# Side-chain replacements in a minibinder against 2-C-methyl-D-erythritol 2,4-cyclodiphosphate synthase

The target was 2-C-methyl-D-erythritol 2,4-cyclodiphosphate synthase from Thermodesulfobacteriota, an enzyme of the non-mevalonate route to isoprenoid precursors. The site combined two loop segments with a neighboring helical surface.

Target sequence: MNFKVSIGFDLHKLVPGRKLKLCGIEIPFEKGLLGHSDGDVGLHALIDAMLSASGLPDIGTIFSDKDPQYKDIDSIKLLEKTLELVEKKGFKISQIDLTFICDKPKLSPFYEKMKNLLSEKLKIDPSNIGIKAKTTEGLMESLQIEAIACFCLVVLTK

Starting sequence of the 85-residue binder: MSIIEKPKKDMLSRKVKDDEGKEVKVFAFYDKKYNEVGINVEKEGKWDGKIISFEKFKKIAKEAEDKDEDEAMEYVLYKLMKEVL

Structure prediction before any mutation:
């Protein structure tokens, strides 16, 4: 058994006038994440980890902000393309662990739906998908920062 | 009847009062792909949420069928708040 482990990361500003999408799920909220695509920081961190563990260029290189085919694209489509590349390298996904840094809104009511969608798209059991969130304990508010970040750990097997 | 049978928008939002008279922001999103309604609420700076079926949403909306559109919206979002809080 050969396996690869990698971490991905992404961070986006919260802005008015955008939908808040996390792990392919729309969260009802007054702001959303700013990005060239739909700004889904959870999927972007996951994609970044999958690419790195496969020895592929990072998300910004493969899905360039300068390429108009990716403007406002649903990040689920980017995830699907990434899975194809990972599978062409002969890898399978064994484990995923997502850690959000998110002061608001509370994300835990939506974890089950996020896990079910990821399980469907990546064809892995939900028990192999971890999702959790941490706050900054008021630090972002003190610094007048509104953002959501995500770290993702991925385990691939060959 | 638009709120009862078909939401006019994918996301609805309104400030309502809870049973103690405190202000609560309520957001609701109809996810057509899964036929579900996502609910998010903010009270005194704290957030919480829940997902309910569209069937449960329709039952709540039906309770307001005899109200005008503004009264129906207020009633429905108050009831959605009660699903969470």
């Amino acid at each position: 058994m050969n396996f690869k482990v990698s971490i991905g990361f992404d961070l986006h500003k919260l802005v008015p006038g955008r939908k808040l999408k996390l792990c392919g799920i729309e969260i009802p909220f007054e702001k959303g994440l700013l990005g060239h695509s739909d700004g889904d920081v959870g999927l972007h961190a996951l994609i970044d980890a999958m690419l790195s563990a496969s020895g592929l260029p990072d998300i910004g290189t493969i899905f360039s902000d300068k390429d108009p085919q990716y403007k406002d694209i649903d990040s689920i489509k980017l995830l699907e393309k990434t899975l194809e590349l990972v599978e062409k390298k002969g890898f399978k996904i064994s484990q995923i662990d997502l850690t959000f840094i998110c002061d608001k809104p509370k994300l835990s009511p939506f974890y089950e739906k996020m896990k079910n969608l990821l399980s469907e798209k990546l064809k892995i059991d939900p028990s192999n998908i971890g999702i959790k969130a941490k706050t900054t304990e008021g630090l972002m508010e003190s610094l007048q920062i509104e953002a959501i970040a995500c770290f993702c750990l991925v385990v691939l097997t060959k | 009847m638009s709120i009862i049978e078909k939401p006019k928008k994918d996301m609805l939002s309104r400030k309502v009062k809870d049973d103690e008279g405190k202000e609560v922001k309520v957001f609701a999103f109809y996810d057509k792909k899964y036929n579900e309604v996502g609910i998010n609420v903010e009270k005194e700076g704290k957030w919480d949420g829940k997902i309910i079926s569209f069937e449960k949403f329709k039952k709540i909306a039906k309770e307001a069928e005899d109200k005008d559109e503004d009264e129906a919206m207020e009633y429905v979002l108050y009831k959605l708040m009660k699903e969470v809080l």

On the target, the loops ran from Ile25 to Glu30 and from Lys104 to Lys106, and the helical surface included Pro109, Phe110, Lys113, Asn116 and Glu120. The binder faced them mainly with its second, third and fourth strands. Every structure, and every gain or loss in binding, came from calculation rather than experiment. Each mutant was compared with the parent sequence, meaning the best design up to that point.

## Phe29 to Tyr and Gly49 to Ala

Replacing the binder's Phe29 with Tyr and Gly49 with Ala left predicted binding about the same, and neither change was kept. Tyr29, on the second strand, still lay against the target's Glu26 and Pro28 and added a hydrogen bond to Glu26. Ala49, on the fourth, touched the target's Lys106 and Pro109. However, the binder's Asp48 lost its salt bridge to target Lys106, and its Asn40 switched backbone partners from target Pro28 to Lys106. Gains and losses may have canceled.

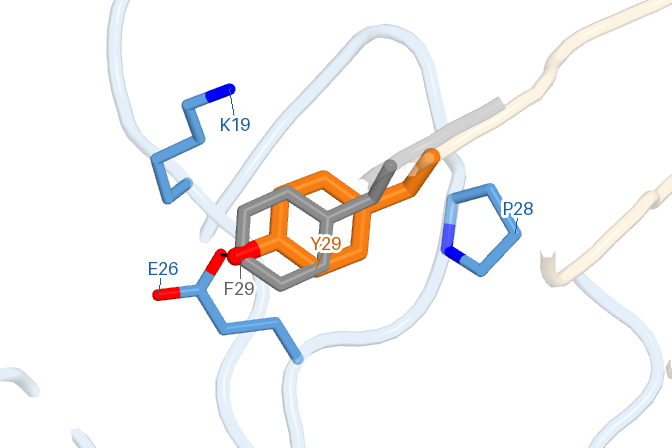
Binder Phe29 (gray) to Tyr (orange), with the target's Lys19, Glu26 and Pro28 in blue. The close-ups each come from a single predicted structure, whose polar contacts are dashed; the discussion ignores those that don't recur across predictions.

## Phe29 to Leu

The calculation favored Leu in place of the binder's Phe29, and this mutant became the parent sequence. Both side chains rested against the target's Glu26 and Pro28, so the contacts alone did not explain the gain. The smaller, more flexible leucine may have fitted this stretch of loop more comfortably.

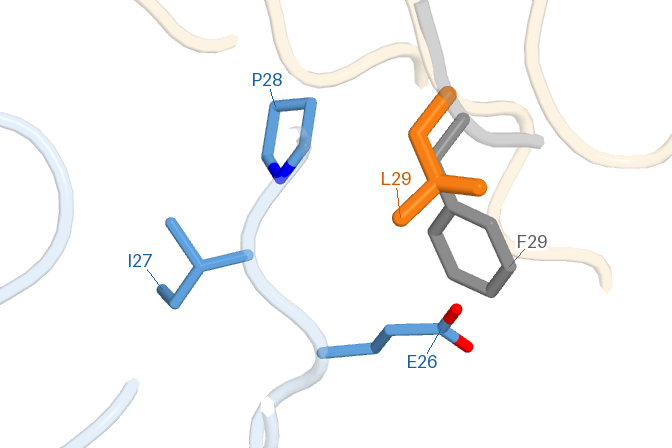
Binder Phe29 to Leu, with the target's Glu26, Ile27 and Pro28.

## Lys33 to Tyr and Ile39 to Val

Predicted binding was weaker when binder Lys33 became Tyr and Ile39 became Val, so the pair was dropped. The loop lysine had only grazed the target's Leu117, whereas tyrosine hydrogen-bonded to target Glu120. On the third strand, either residue at position 39 made only marginal contact with target Pro28 and Phe110. A new hydrogen bond thus did not guarantee improvement, and the loss could not be assigned to either replacement.

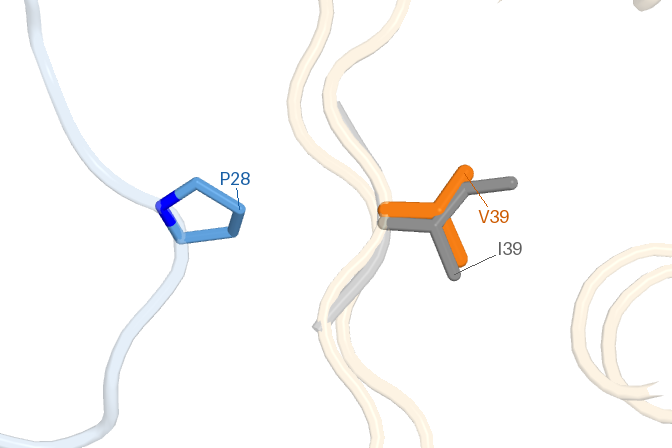
Binder Ile39 to Val, with the target's Pro28.

## Asn40 to Leu

Changing the binder's Asn40 to Leu was strongly disfavored by the calculation, and Asn stayed. From the third strand, asparagine had lain against the target's Pro28 and hydrogen-bonded to its backbone. The mutant could not be placed reliably on the target. Leucine is similar in size but has no amide, which suggested that the polar contact helped fix the binder's position.

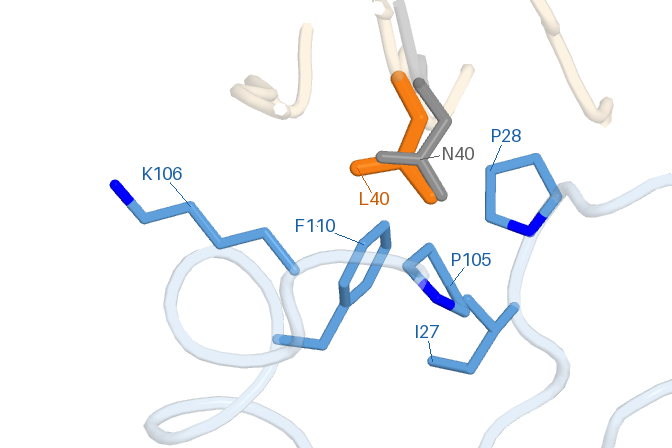
Binder Asn40 to Leu, with target residues including Pro28, Lys106 and Phe110.

## Met11 to Pro

Proline in place of the binder's Met11 weakened predicted binding and was not retained. Methionine had reached from a loop to the target's Pro28 and Phe29, but proline touched only Pro28. A salt bridge between binder Asp10 and target Lys19 also disappeared. Proline's short, rigid ring probably sacrificed reach and may have reshaped the loop.

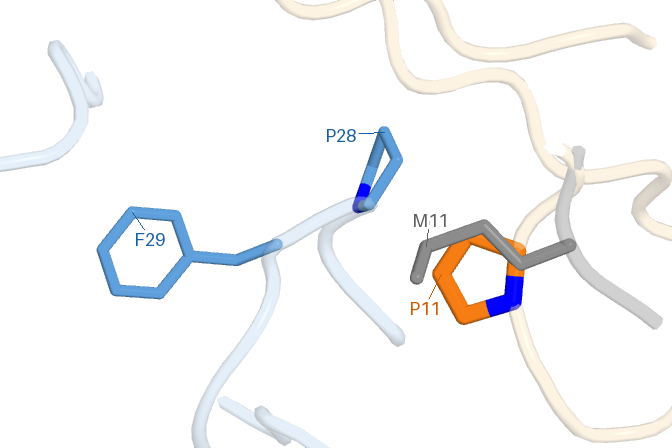
Binder Met11 to Pro, with the target's Pro28 and Phe29.

## Ile51 to Tyr

With binder Ile51 replaced by Tyr, predicted binding was stronger, and the mutant became the new parent sequence. Both residues extended from the fourth strand to the target's Phe110 and Lys113. A broad aromatic ring can cover a phenyl group and a lysine's hydrocarbon stem, which may have improved the fit. The binder's Lys33 also gained a salt bridge to target Glu120.

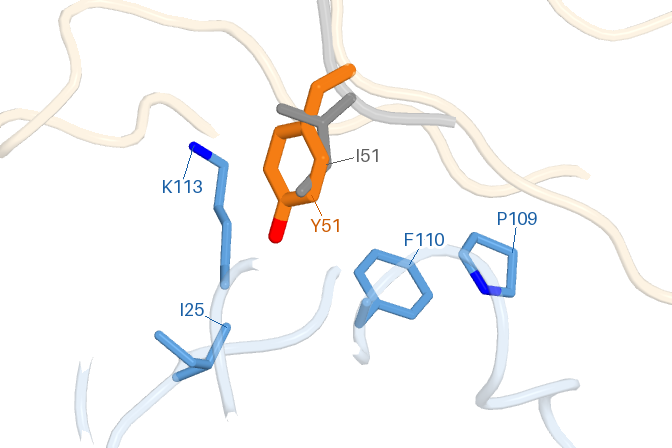
Binder Ile51 to Tyr, with the target's Ile25, Pro109, Phe110 and Lys113.

## Arg14 to Gly and Glu36 to Asp

The binder replacements Arg14 to Gly and Glu36 to Asp were together favored by the calculation, and both entered the parent sequence. Position 14, on the first strand, had no persistent target contact before or after. On the third strand, the shorter Asp36 preserved glutamate's salt bridge to target Lys113. These contacts offered no clear explanation, and neither replacement could be credited alone.

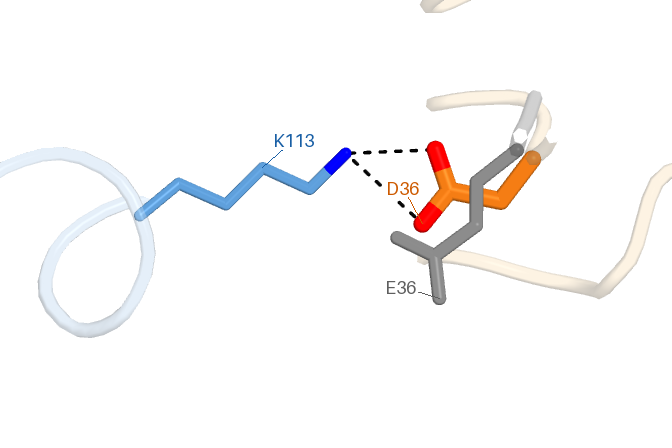
Binder Glu36 to Asp, with the target's Lys113.

## Asp36 to Glu and Val41 to Ala

Returning binder Asp36 to Glu while changing Val41 to Ala made little difference to predicted binding, so the parent sequence stood. Either acid paired with the target's Lys113, and neither residue at position 41, on the same strand, engaged the target consistently. Charge seemed to matter more than length at position 36, although the second replacement could have masked a difference.

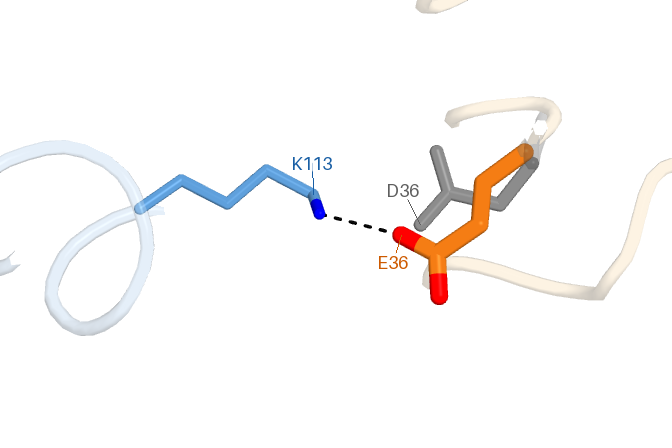
Binder Asp36 to Glu, with the target's Lys113.

## Tyr51 to Met

The calculation disfavored Met in place of the binder's Tyr51, and Tyr remained. Methionine kept the contact with target Phe110 but lost the one with Lys113, which both isoleucine and tyrosine had made. The binder's Phe27 also parted from target Phe29, and its Asp48 from target Lys106. Hydrophobic character alone was apparently insufficient at position 51.

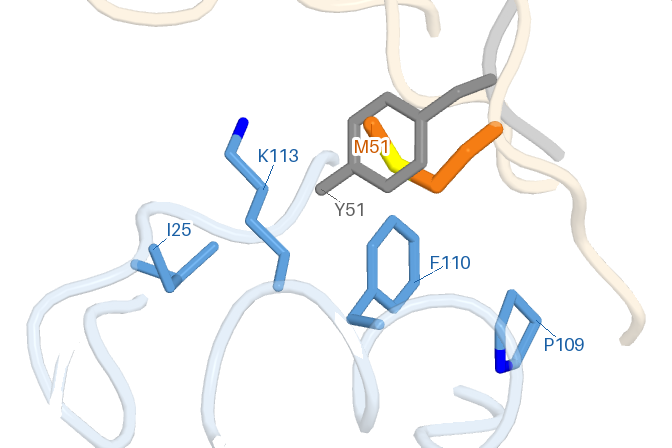
Binder Tyr51 to Met, with the target's Ile25, Pro109, Phe110 and Lys113.

## Leu29 to Glu and Lys50 to Arg

Predicted binding was far weaker after binder Leu29 became Glu and Lys50 became Arg, and both were discarded. Glu29 still touched the target's Pro28 and formed a salt bridge to its Lys19, but placed a negative charge beside target Glu26, where leucine had fitted. Position 50, on the fourth strand, merely brushed target Pro109 in either form. Charge repulsion was the likelier cause, though it was not tested separately.

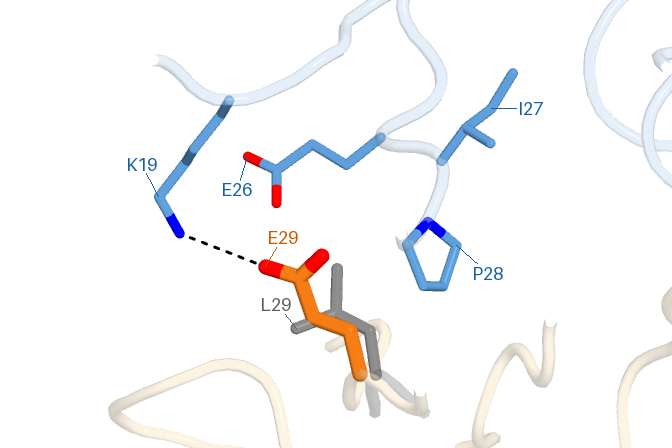
Binder Leu29 to Glu, with the target's Lys19, Glu26, Ile27 and Pro28.

## Asp48 to Asn

Replacing the binder's Asp48 with Asn left predicted binding essentially unchanged, and Asp was kept. The neutral amide gave up the salt bridge from the fourth strand to target Lys106 and only skimmed Lys106 and Pro109. That ion pair seemed to contribute little, as is common where water competes for the charges.

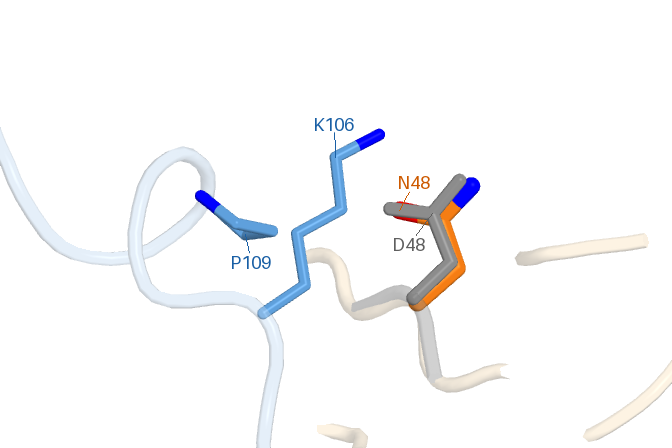
Binder Asp48 to Asn, with the target's Lys106 and Pro109.

## Gly38 to Asp

Aspartate in place of binder Gly38 was heavily disfavored by the calculation and was not adopted. Glycine, on the third strand, had made only faint contact with the target's Pro28, and the mutant yielded no dependable bound arrangement. Glycine may have left room for the target's loop, whereas aspartate would bring bulk and charge to a nonpolar surface.

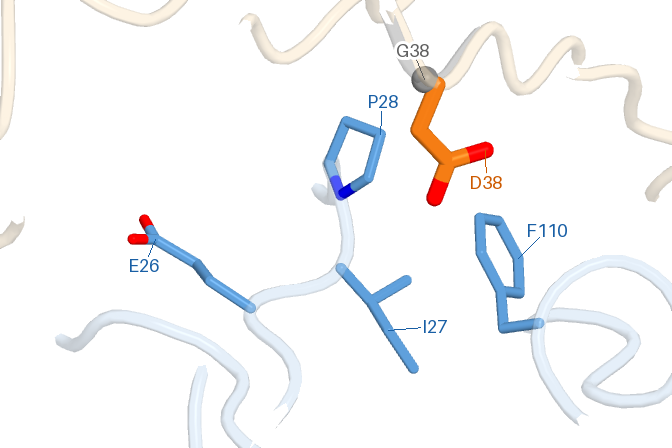
Binder Gly38 to Asp, overlaid on the parent's pose, with the target's Glu26, Ile27, Pro28 and Phe110.

## Gly49 to Lys

Changing binder Gly49 to Lys made predicted binding much weaker, so Gly stayed. Glycine had sat just within reach of the target's Pro109, but the mutant's placement was too uncertain to assign contacts. Alanine had been tolerated here alongside Tyr29, suggesting room for a methyl group but not for a long, charged chain.

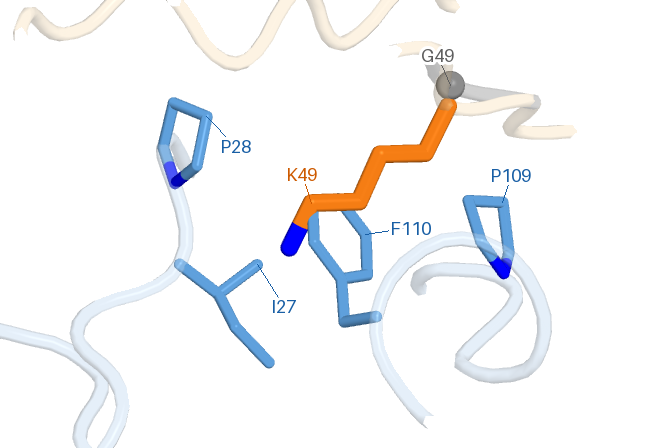
Binder Gly49 to Lys, overlaid on the parent's pose, with the target's Ile27, Pro28, Pro109 and Phe110.

## Met11 to Val and Trp47 to Leu

Combining binder Met11 to Val with Trp47 to Leu sharply weakened predicted binding, and neither was carried forward. Val11 lost methionine's contacts with the target's Pro28 and Phe29. On the fourth strand, Leu47 still met target Lys104 and Pro105 but, unlike tryptophan, missed Phe29. Binder Glu42 gained a salt bridge to target Lys104, while binder Lys33 and Asp48 lost theirs and Asn40 drew away from target Phe110. Uncovering the target's Phe29 from both positions plausibly cost most, but the replacements' shares could not be separated.

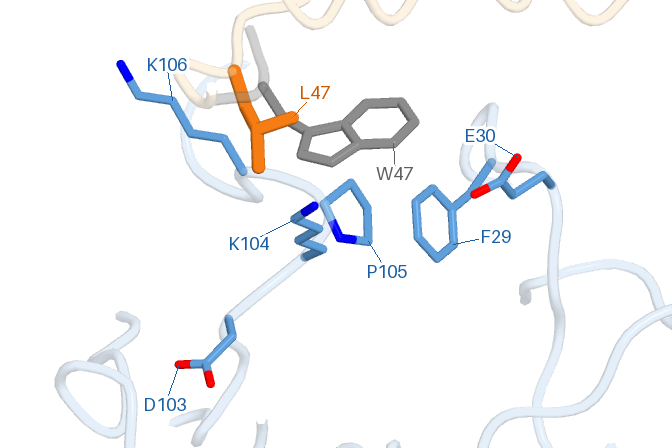
Binder Trp47 to Leu, with target residues including Phe29, Lys104 and Pro105.

## Lys25 to His

The calculation had no clear preference between the binder's Lys25 and His, and the parent sequence was retained. Lysine, on the second strand, had formed a salt bridge with the target's Glu30, which histidine scarcely reached. This ion pair, too, appeared dispensable.

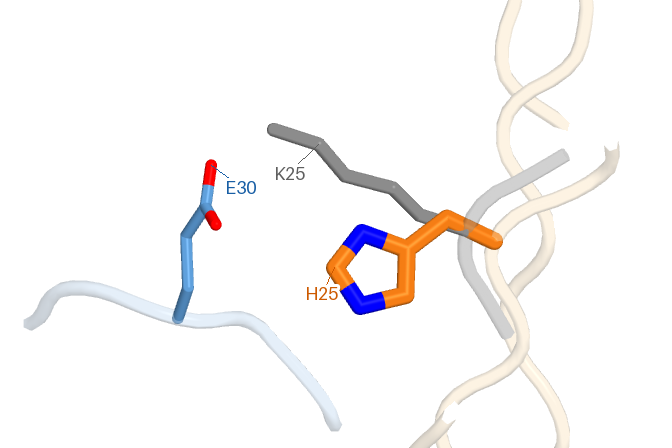
Binder Lys25 to His, with the target's Glu30.

## The final design and the target's preferences

The best design carried Arg14 to Gly, Phe29 to Leu, Glu36 to Asp and Ile51 to Tyr. Its predicted binding was far stronger than that of the starting binder, and its interface was modelled with confidence.

Final sequence: MSIIEKPKKDMLSGKVKDDEGKEVKVFALYDKKYNDVGINVEKEGKWDGKYISFEKFKKIAKEAEDKDEDEAMEYVLYKLMKEVL

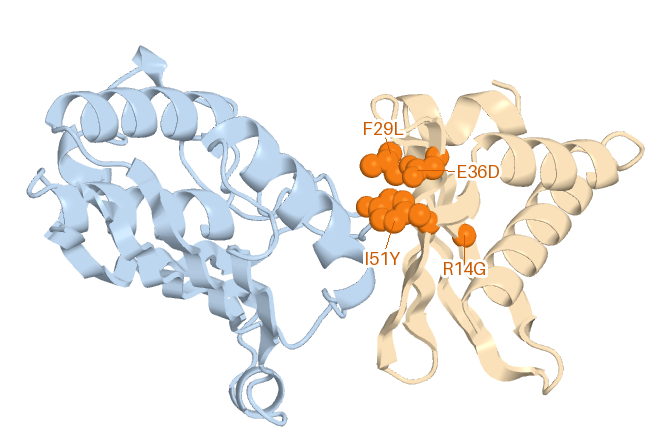
The final complex, with the target in pale blue, the binder in pale orange and side chains that differ from the start as orange spheres.

The predictions favored a binder that enclosed the target's Pro28 and Phe29 with nonpolar side chains: Met11 and Phe27 against both, Leu29 beside Pro28, and the large Trp47 reaching from Phe29 to Lys104 and Pro105. They also favored Asn40, hydrogen-bonded to the target's backbone, and the aromatic Tyr51 across target Phe110 and Lys113. Binder Asp31 and an acid of either length at position 36 paired with Lys113, and binder Lys33 with target Glu120. The salt bridges from binder positions 25 and 48 could each be given up at little predicted cost.

The predictions argued against long or charged side chains at the binder's Gly38 and Gly49, and against removing the amide at position 40. Shorter residues at position 11 also fared poorly, as did, in paired replacements, a smaller residue at position 47 and an acid at position 29 next to the target's Glu26.